Minibinder variants against a response regulatory domain-containing protein

The target is a response regulatory domain-containing protein from Streptomyces.

Target sequence: MPVDHRAARALRVLLEPPNPALALQLGLQPDIEVVRDPMARPAVALVEELAAVTALLADDPECRVLVLTGSAHPGLAEAALAAGAAGLVLRDGPVEELADSIRRASMGETVVDPALG

Starting binder sequence: SKKELMAGMTKEDIYEKVLQVGKLVNEILAETKDKKERLEIVAEAGKVFLKFLRSFDLDKEGVDDLEKLIEENKEKPNVIDLFVAQVKKLLLN

Predicted structure:
């Protein structure tokens, strides 16, 4: 079936902290809109620190939070999930893979990159 | 799937996406005072926009002209606006 995304609701994604290069790459995904204001109620937030998971979920429990990391760290996936994150993903991988993780997280999946788990 | 999402994009969809991200780039530039950082943002935006546009079956000369536009205007405060306007002309003329 052909995909018609002209009427589809875009996935609103927040980056915390701001990351201009990543924001541009993600914003060009057809079904993703990068938002800069956490009050915009993003569907998915990408964070670099575990403390941000707890803070975001306190303000918006429905937000799906993915923790970005540059490399594998022992116990990080477990700690991220224990904090309430929807997953742990590589910061530096292909943007297409990150976008797929965002989509899966928005659908309720727990997403841990196999390289990190 | 990602391929299905991209295959369904019309030229209007492609332009609207470039416009949307162009507005985001301009917001970032408005908050960036250092001239070296502004040039880096413009260069990165150009690279990302061109990679996106080149993934579609578009007029190659038209897309190459967009690359020249970025390089020739990279120090101008309205470079992104010029780029977005030329993309509109390329896709929707």
């Amino acid at each position: 079936m052909p995909v018609d995304h002209r009427a589809a609701r875009a996935l609103r994604v927040l980056l915390e902290p701001p990351n201009p290069a990543l924001a541009l790459q993600l914003g060009l995904q057809p079904d993703i809109e990068v938002v800069r204001d956490p009050m915009a109620r993003p569907a998915v937030a990408l964070v670099e620190e575990l403390a941000a998971v707890t803070a975001l979920l306190a303000d918006d429990p429905e937000c799906r939070v993915l923790v970005l990391t540059g490399s594998a760290h022992p116990g990080l996936a477990e700690a991220a999930l224990a904090a309430g994150a929807a997953g742990l993903v590589l910061r530096d991988g292909p943007v297409e893979e990150l976008a797929d993780s965002i989509r899966r997280a928005s659908m309720g999946e727990t997403v841990v990159d196999p390289a990190l788990g | 799937s990602k391929k299905e999402l991209m295959a369904g994009m019309t030229k209007e969809d492609i332009y609207e996406k470039v416009l949307q991200v162009g507005k985001l780039v301009n917001e970032i530039l408005a908050e960036t005072k250092d001239k070296k950082e502004r040039l880096e943002i413009v260069a990165e935006a150009g690279k990302v926009f061109l990679k996106f546009l080149r993934s579609f079956d578009l007029d190659k000369e038209g897309v190459d002209d967009l690359e020249k536009l970025i390089e020739e205007n990279k120090e101008k405060p309205n470079v992104i606006d010029l780029f977005v306007a030329q993309v509109k002309k390329l896709l929707l003329n």

All structures and binding effects here are computed predictions, not experimental measurements.

1. Problem: In the starting binder, the first baseline, Met6 touches target Pro30 and Gln20 touches target Glu33. With Met6 to Tyr and Gln20 to Arg, would it hold more firmly? Solution: No, the predicted hold is about the same. Tyr6 keeps the proline contact and hydrogen-bonds to target Gln29, while Arg20 only grazes target Ala7. Binder Lys2 loses its salt bridge to target Glu96, so gains and losses may cancel.

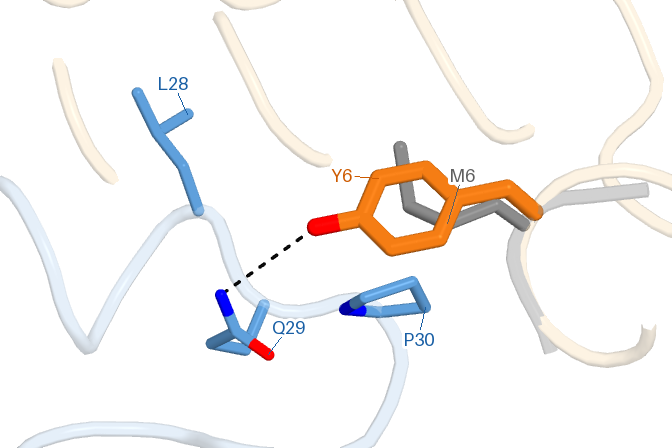
Met6 to Tyr beside target Leu28, Gln29 and Pro30, with the old side chain gray, the new one orange and target residues blue. Only one of the repeated predictions is pictured each time, with dashes for its possible hydrogen bonds; the text goes by what most predictions agree on, which may be fewer bonds.

2. Problem: Binder Glu44, in helix 3, rests against target Ala21. How would Glu44 to Lys change engagement? Solution: Predicted engagement is essentially unchanged. Lys44 touches the same alanine, whose methyl group probably has little preference for either charge.

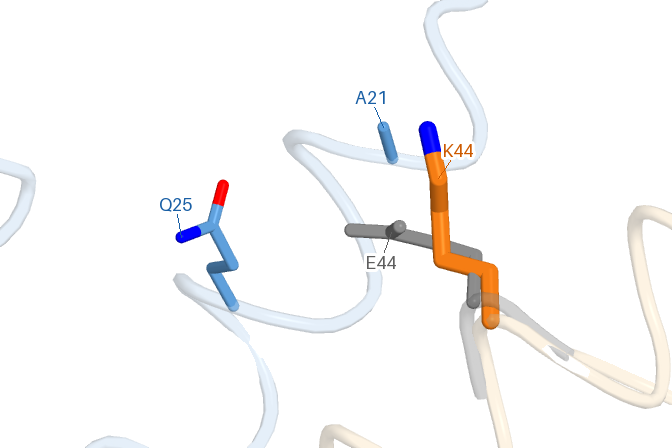
Glu44 to Lys near target Ala21 and Gln25.

3. Problem: Binder Lys17, in helix 2, hydrogen-bonds to the target backbone at Gly27, Gln29 and Ile32 and lies against Leu28 and Pro30. Does Lys17 to Arg weaken or strengthen the grip? Solution: It weakens the predicted grip. Arg17 keeps two backbone partners but loses Gln29 and the packing, and binder Gln20 leaves target Glu33. Lysine's compact ammonium group probably fits among these carbonyls better than a broad, flat guanidinium.

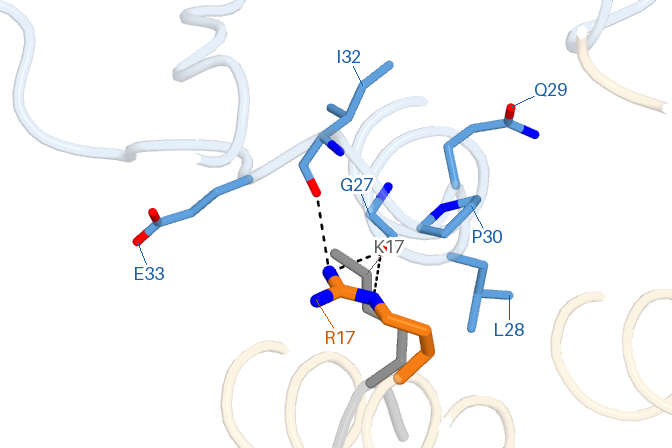
Lys17 to Arg with target Gly27, Leu28, Gln29, Pro30 and Ile32.

4. Problem: Binder Met9, in a loop, touches target Pro30. Would dropping Met9 to Ser from consideration mean missing a better binder? Solution: No, predicted binding declines. Ser9 makes no lasting contact, and the Lys2 salt bridge disappears. Serine is probably too short and polar to cover the proline ring.

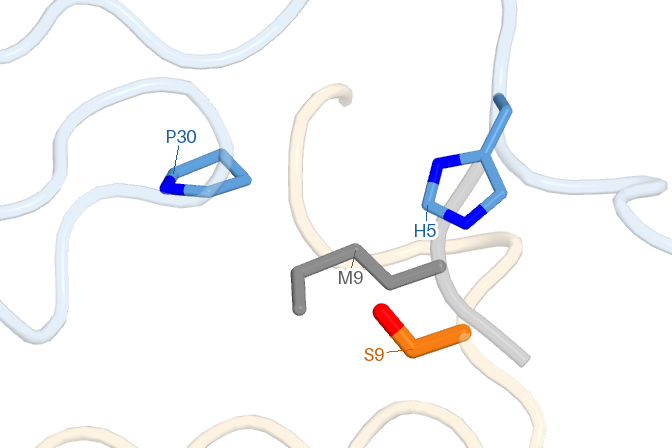
Met9 to Ser near target His5 and Pro30.

5. Problem: Binder Glu4 has no stable target contact, while Val21, in helix 2, meets target Leu24, Gly27 and Leu28. Is Glu4 to Ser with Val21 to Gly neutral? Solution: Yes, roughly neutral in the prediction. Ser4 stays free and Gly21 only brushes target Leu24. New contacts may compensate: binder Asp13 forms a salt bridge with target Arg6, and binder Phe49 reaches target Leu24.

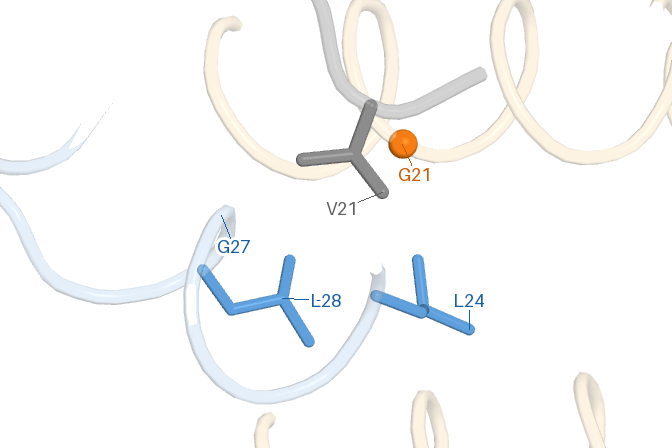
Val21 to Gly with target Leu24, Gly27 and Leu28.

6. Problem: Binder Glu4 sits in helix 1 without a target partner. With Glu4 to Ile, would the binder hold more firmly? Solution: No, it is predicted to hold about as before. Ile4 finds no partner either. Binder Lys2 leaves target Glu96 and binder Leu5 leaves target Pro30, suggesting that those contacts contribute little.

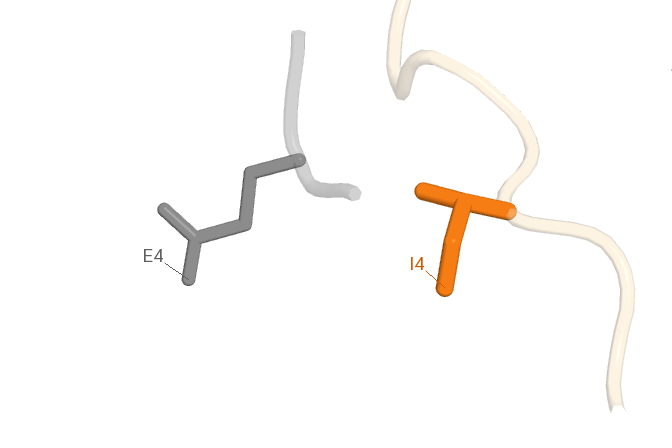
Glu4 to Ile, with the old binder overlaid on the new pose and no target residue close enough to draw.

7. Problem: Binder Leu5, in helix 1, lies against target Pro30 and Asp31. How would Leu5 to Phe change engagement? Solution: Modelled engagement stays about level. Phe5 has no persistent contact and the Lys2 salt bridge is lost, again suggesting that these helix 1 contacts are dispensable.

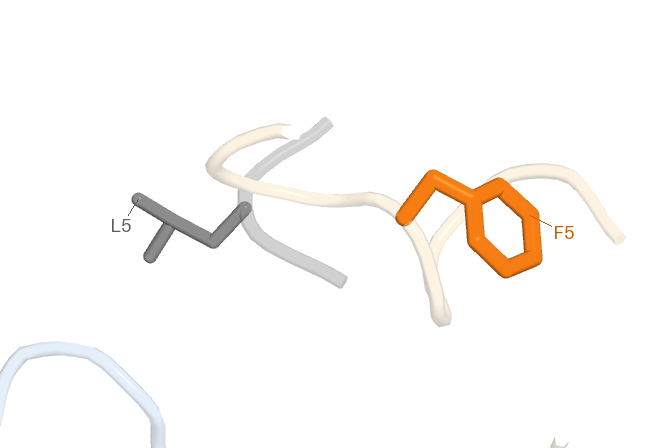
Leu5 to Phe, with the old binder overlaid on the new pose and no target residue in range.

8. Problem: Binder Leu5 touches target Pro30 and Asp31, and Ile28, in helix 2, touches target Pro20. Does Leu5 to Gly with Ile28 to Glu weaken or strengthen the grip? Solution: Neither, the predicted grip is essentially unchanged. Gly5 loses its contacts, but Glu28 still meets the proline, perhaps through its methylene groups.

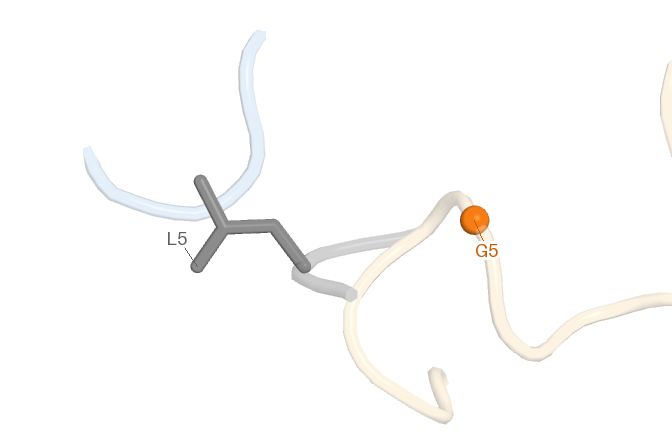
Leu5 to Gly, with the old binder overlaid on the new pose and no target residue nearby.

9. Problem: Binder Val48, in helix 3, contacts target Leu24, Gln25 and Leu28. Is Val48 to Ile neutral? Solution: No, it is predicted to be beneficial, and this design becomes the baseline. Ile48 touches target Leu24 and Gln25 but not Leu28, and binder Lys17 loses its contact with target Pro30. These contacts do not explain the gain.

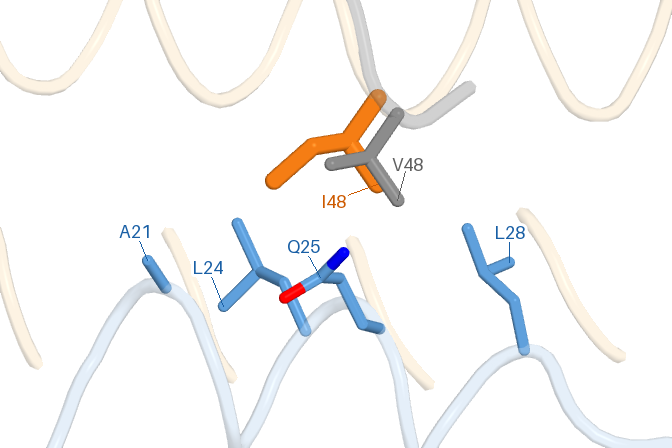
Val48 to Ile with target Ala21, Leu24, Gln25 and Leu28.

10. Problem: Binder Glu27, in helix 2, forms a salt bridge with target Arg36, and Ile48 touches target Leu24 and Gln25. Is Glu27 to Trp with Ile48 to Leu neutral? Solution: Yes, predicted binding is similar, and the baseline stays. Trp27 lies against the arginine, perhaps replacing charge pairing with packing, while Leu48 keeps both of isoleucine's partners.

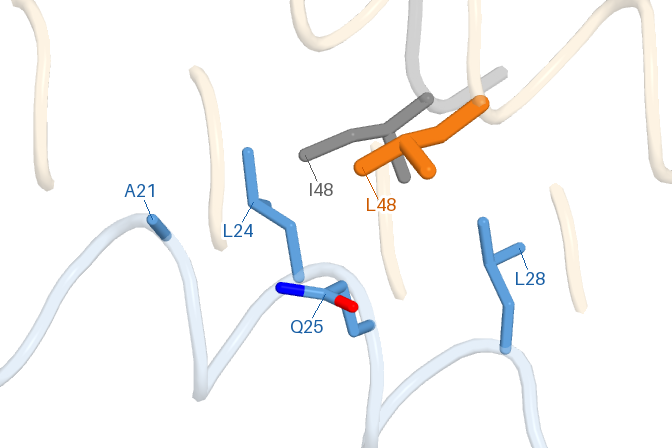
Ile48 to Leu with target Ala21, Leu24, Gln25 and Leu28.

11. Problem: Binder Val25, in helix 2, touches target Leu24, and Ile48 touches target Leu24 and Gln25. With Val25 to Met and Ile48 to Val, would the binder hold more firmly? Solution: Yes, the predicted hold is firmer, and both substitutions enter the baseline. Each position keeps its partners, while binder Lys17 regains target Pro30 and binder Ala45 regains target Leu24. Met25 is now the only difference from the start, so it accounts for the gain over that design. Its longer, flexible side chain may fit more closely around the target leucine.

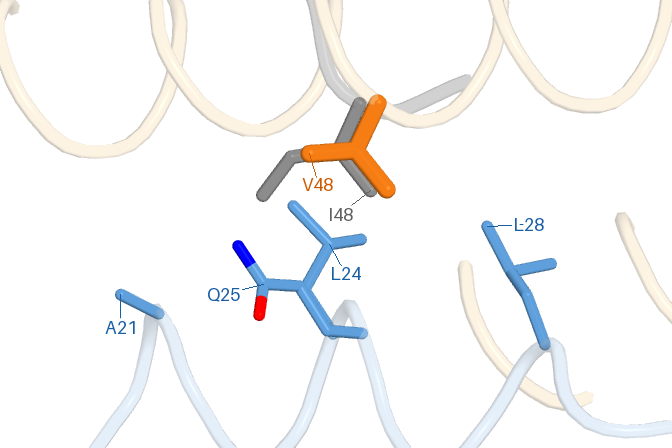
Ile48 to Val with target Ala21, Leu24, Gln25 and Leu28.

12. Problem: Binder Ile28 touches target Pro20, and Phe52, in helix 3, touches target Leu28. How would Ile28 to Asn with Phe52 to Tyr change engagement? Solution: Predicted engagement weakens. Both partners are retained, but binder Glu44 and Ala45 lose target Ala21 and Leu24, respectively. Added polarity may suit this nonpolar surface poorly, although glutamate was tolerated at position 28 and neither substitution is tested alone.

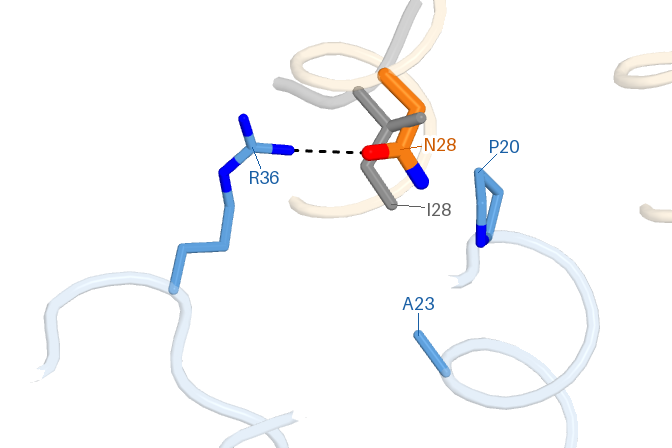
Ile28 to Asn near target Pro20, Ala23 and Arg36.

13. Problem: Binder Leu5 meets target Pro30 and Asp31, and Val48 meets target Leu24 and Gln25. Does Leu5 to Ile with Val48 to Ala weaken or strengthen the grip? Solution: Neither, the computed grip is much the same. Ile5 keeps both partners, and Ala48 keeps only the leucine. With Met25 present, bulk at position 48 may matter little.

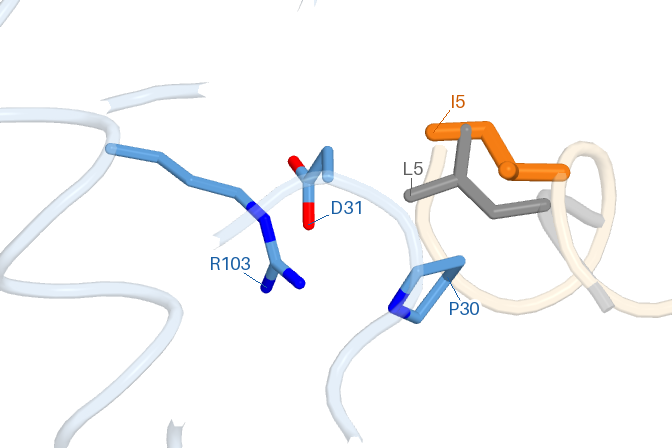
Leu5 to Ile near target Pro30, Asp31 and Arg103.

14. Problem: Binder Leu5 touches target Pro30 and Asp31, and Lys17 bonds to the target backbone. Would passing over Leu5 to Tyr with Lys17 to Leu mean missing a better binder? Solution: No, predicted binding falls. Tyr5 has no stable contact, and Leu17 touches target Leu28 and Pro30 but cannot supply lysine's hydrogen bonds. Their loss is the likelier cause, given the tolerance at position 5.

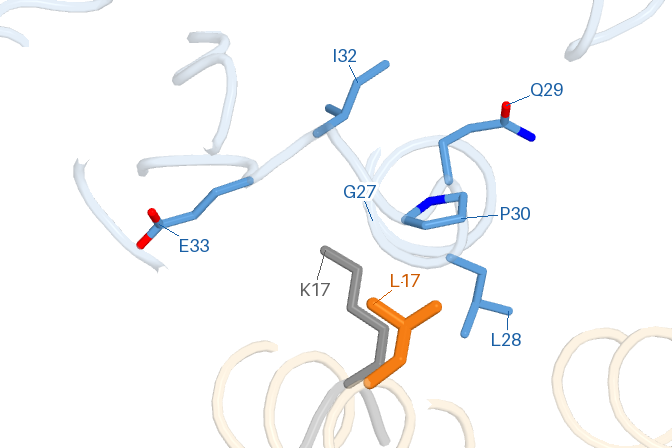
Lys17 to Leu with target Gly27, Leu28, Gln29, Pro30 and Ile32.

15. Problem: Binder Lys47, in helix 3, makes no lasting target contact. Is Lys47 to Pro neutral? Solution: Yes, about neutral as modelled. Pro47 also has no partner, and binder Ala45 leaves target Leu24. Proline tends to disrupt helices, so this result is no assurance about folding.

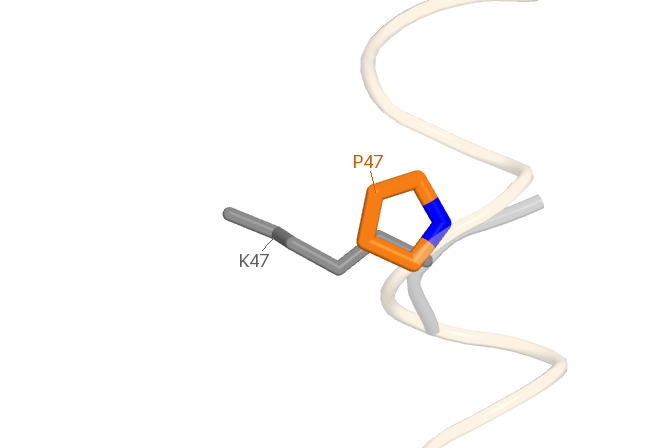
Lys47 to Pro, with no target residue close enough to draw.

16. Problem: Binder Lys2, in helix 1, forms a salt bridge with target Glu96, and Phe52 rests on target Leu28. With Lys2 to Leu and Phe52 to Leu, would the binder hold more firmly? Solution: No, the predicted hold is less firm. Leu2 touches target Gln29 instead, and Leu52 still meets target Leu28. Other designs lose that salt bridge without penalty, which points toward the missing aromatic ring without isolating it.

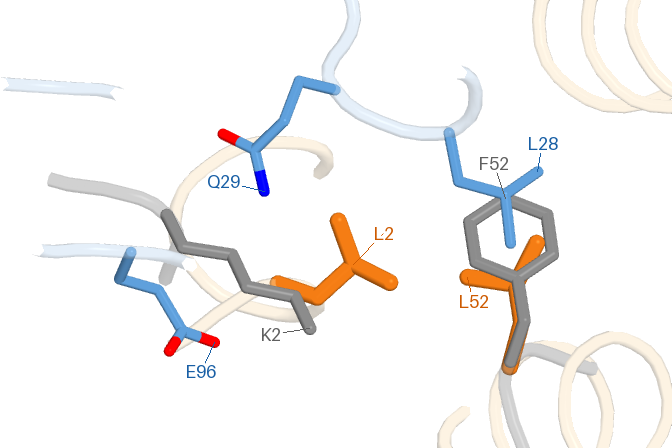
Lys2 to Leu and Phe52 to Leu with target Leu28, Gln29 and Glu96, the old binder overlaid on the new pose.

17. Problem: Binder Lys2 pairs with target Glu96, and Val21 touches target Leu24, Gly27 and Leu28. How would Lys2 to Ser with Val21 to Asn change engagement? Solution: Predicted engagement strengthens, and both substitutions enter the baseline. Ser2 hydrogen-bonds to target Gln29, Asp100, Arg103 and the Glu96 backbone, and its own backbone bonds to Asp100. Asn21 keeps valine's contacts and adds a hydrogen bond to the backbone of target Gly27. Small serine may let helix 1 approach more closely, while asparagine may satisfy an exposed carbonyl. Either or both could supply the gain.

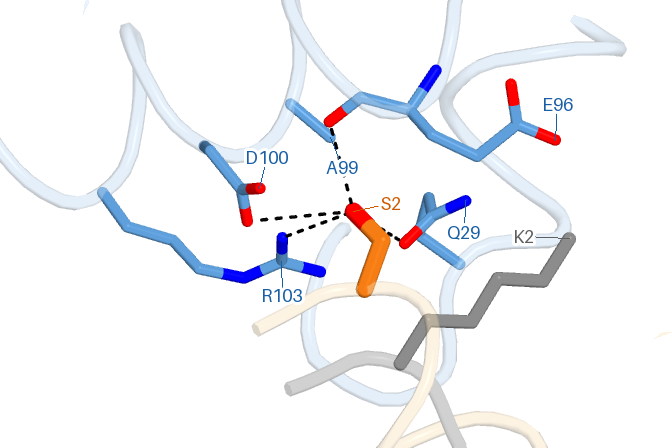
Lys2 to Ser with target Gln29, Glu96, Asp100 and Arg103.

18. Problem: Binder Lys17 bonds to the target backbone at Gly27, Gln29 and Ile32, and Glu44 touches target Ala21. Does Lys17 to Val with Glu44 to Trp weaken or strengthen the grip? Solution: It greatly weakens the predicted grip. Val17 touches only target Leu28, Trp44 spreads over target Pro20, Ala21 and Leu24, and contacts elsewhere with target Pro30, Val34 and Arg36 are lost. The missing hydrogen bonds probably matter, though the bulky tryptophan may also shift the binder.

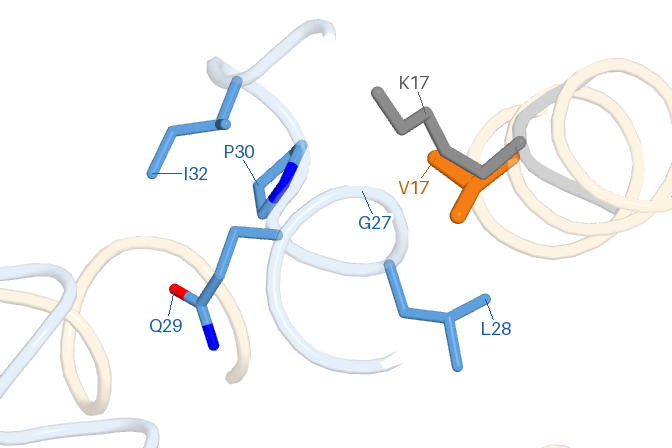
Lys17 to Val with target Gly27, Leu28, Gln29, Pro30 and Ile32.

Design 17 is the best overall and is predicted to bind far better than the start. It carries Lys2 to Ser, Val21 to Asn and Val25 to Met.

Final binder sequence: SSKELMAGMTKEDIYEKVLQNGKLMNEILAETKDKKERLEIVAEAGKVFLKFLRSFDLDKEGVDDLEKLIEENKEKPNVIDLFVAQVKKLLLN

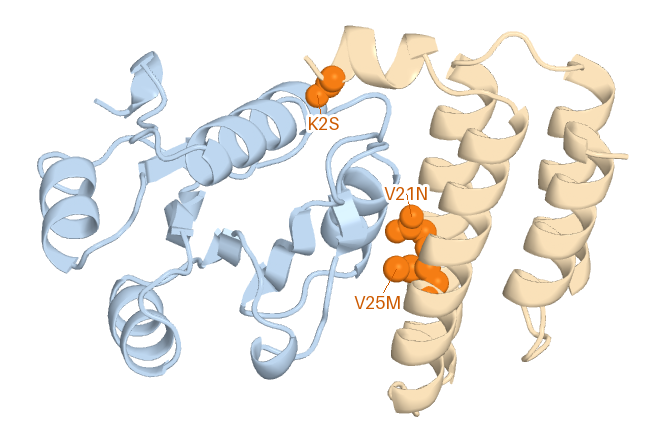
The final complex, with the target pale blue, the binder pale orange and side chains that differ from the start as orange spheres.

The predictions favor a binder that offers Lys17 to the target backbone at Gly27, Gln29 and Ile32, with Met9 covering target Pro30. Around target Leu24 and Leu28 they favor nonpolar packing from binder Met25, Phe49 and probably Phe52, with an aliphatic residue at position 48. They also favor the small hydrogen-bonding residues Ser2 and Asn21, taken together.

Binder positions 4 and 5 accept varied side chains, and position 44 accepts either charge. The predictions argue against replacing Lys17, even with arginine, and against shortening Met9 to serine. Replacing Phe52 also looks unfavorable, though that evidence comes only from paired substitutions.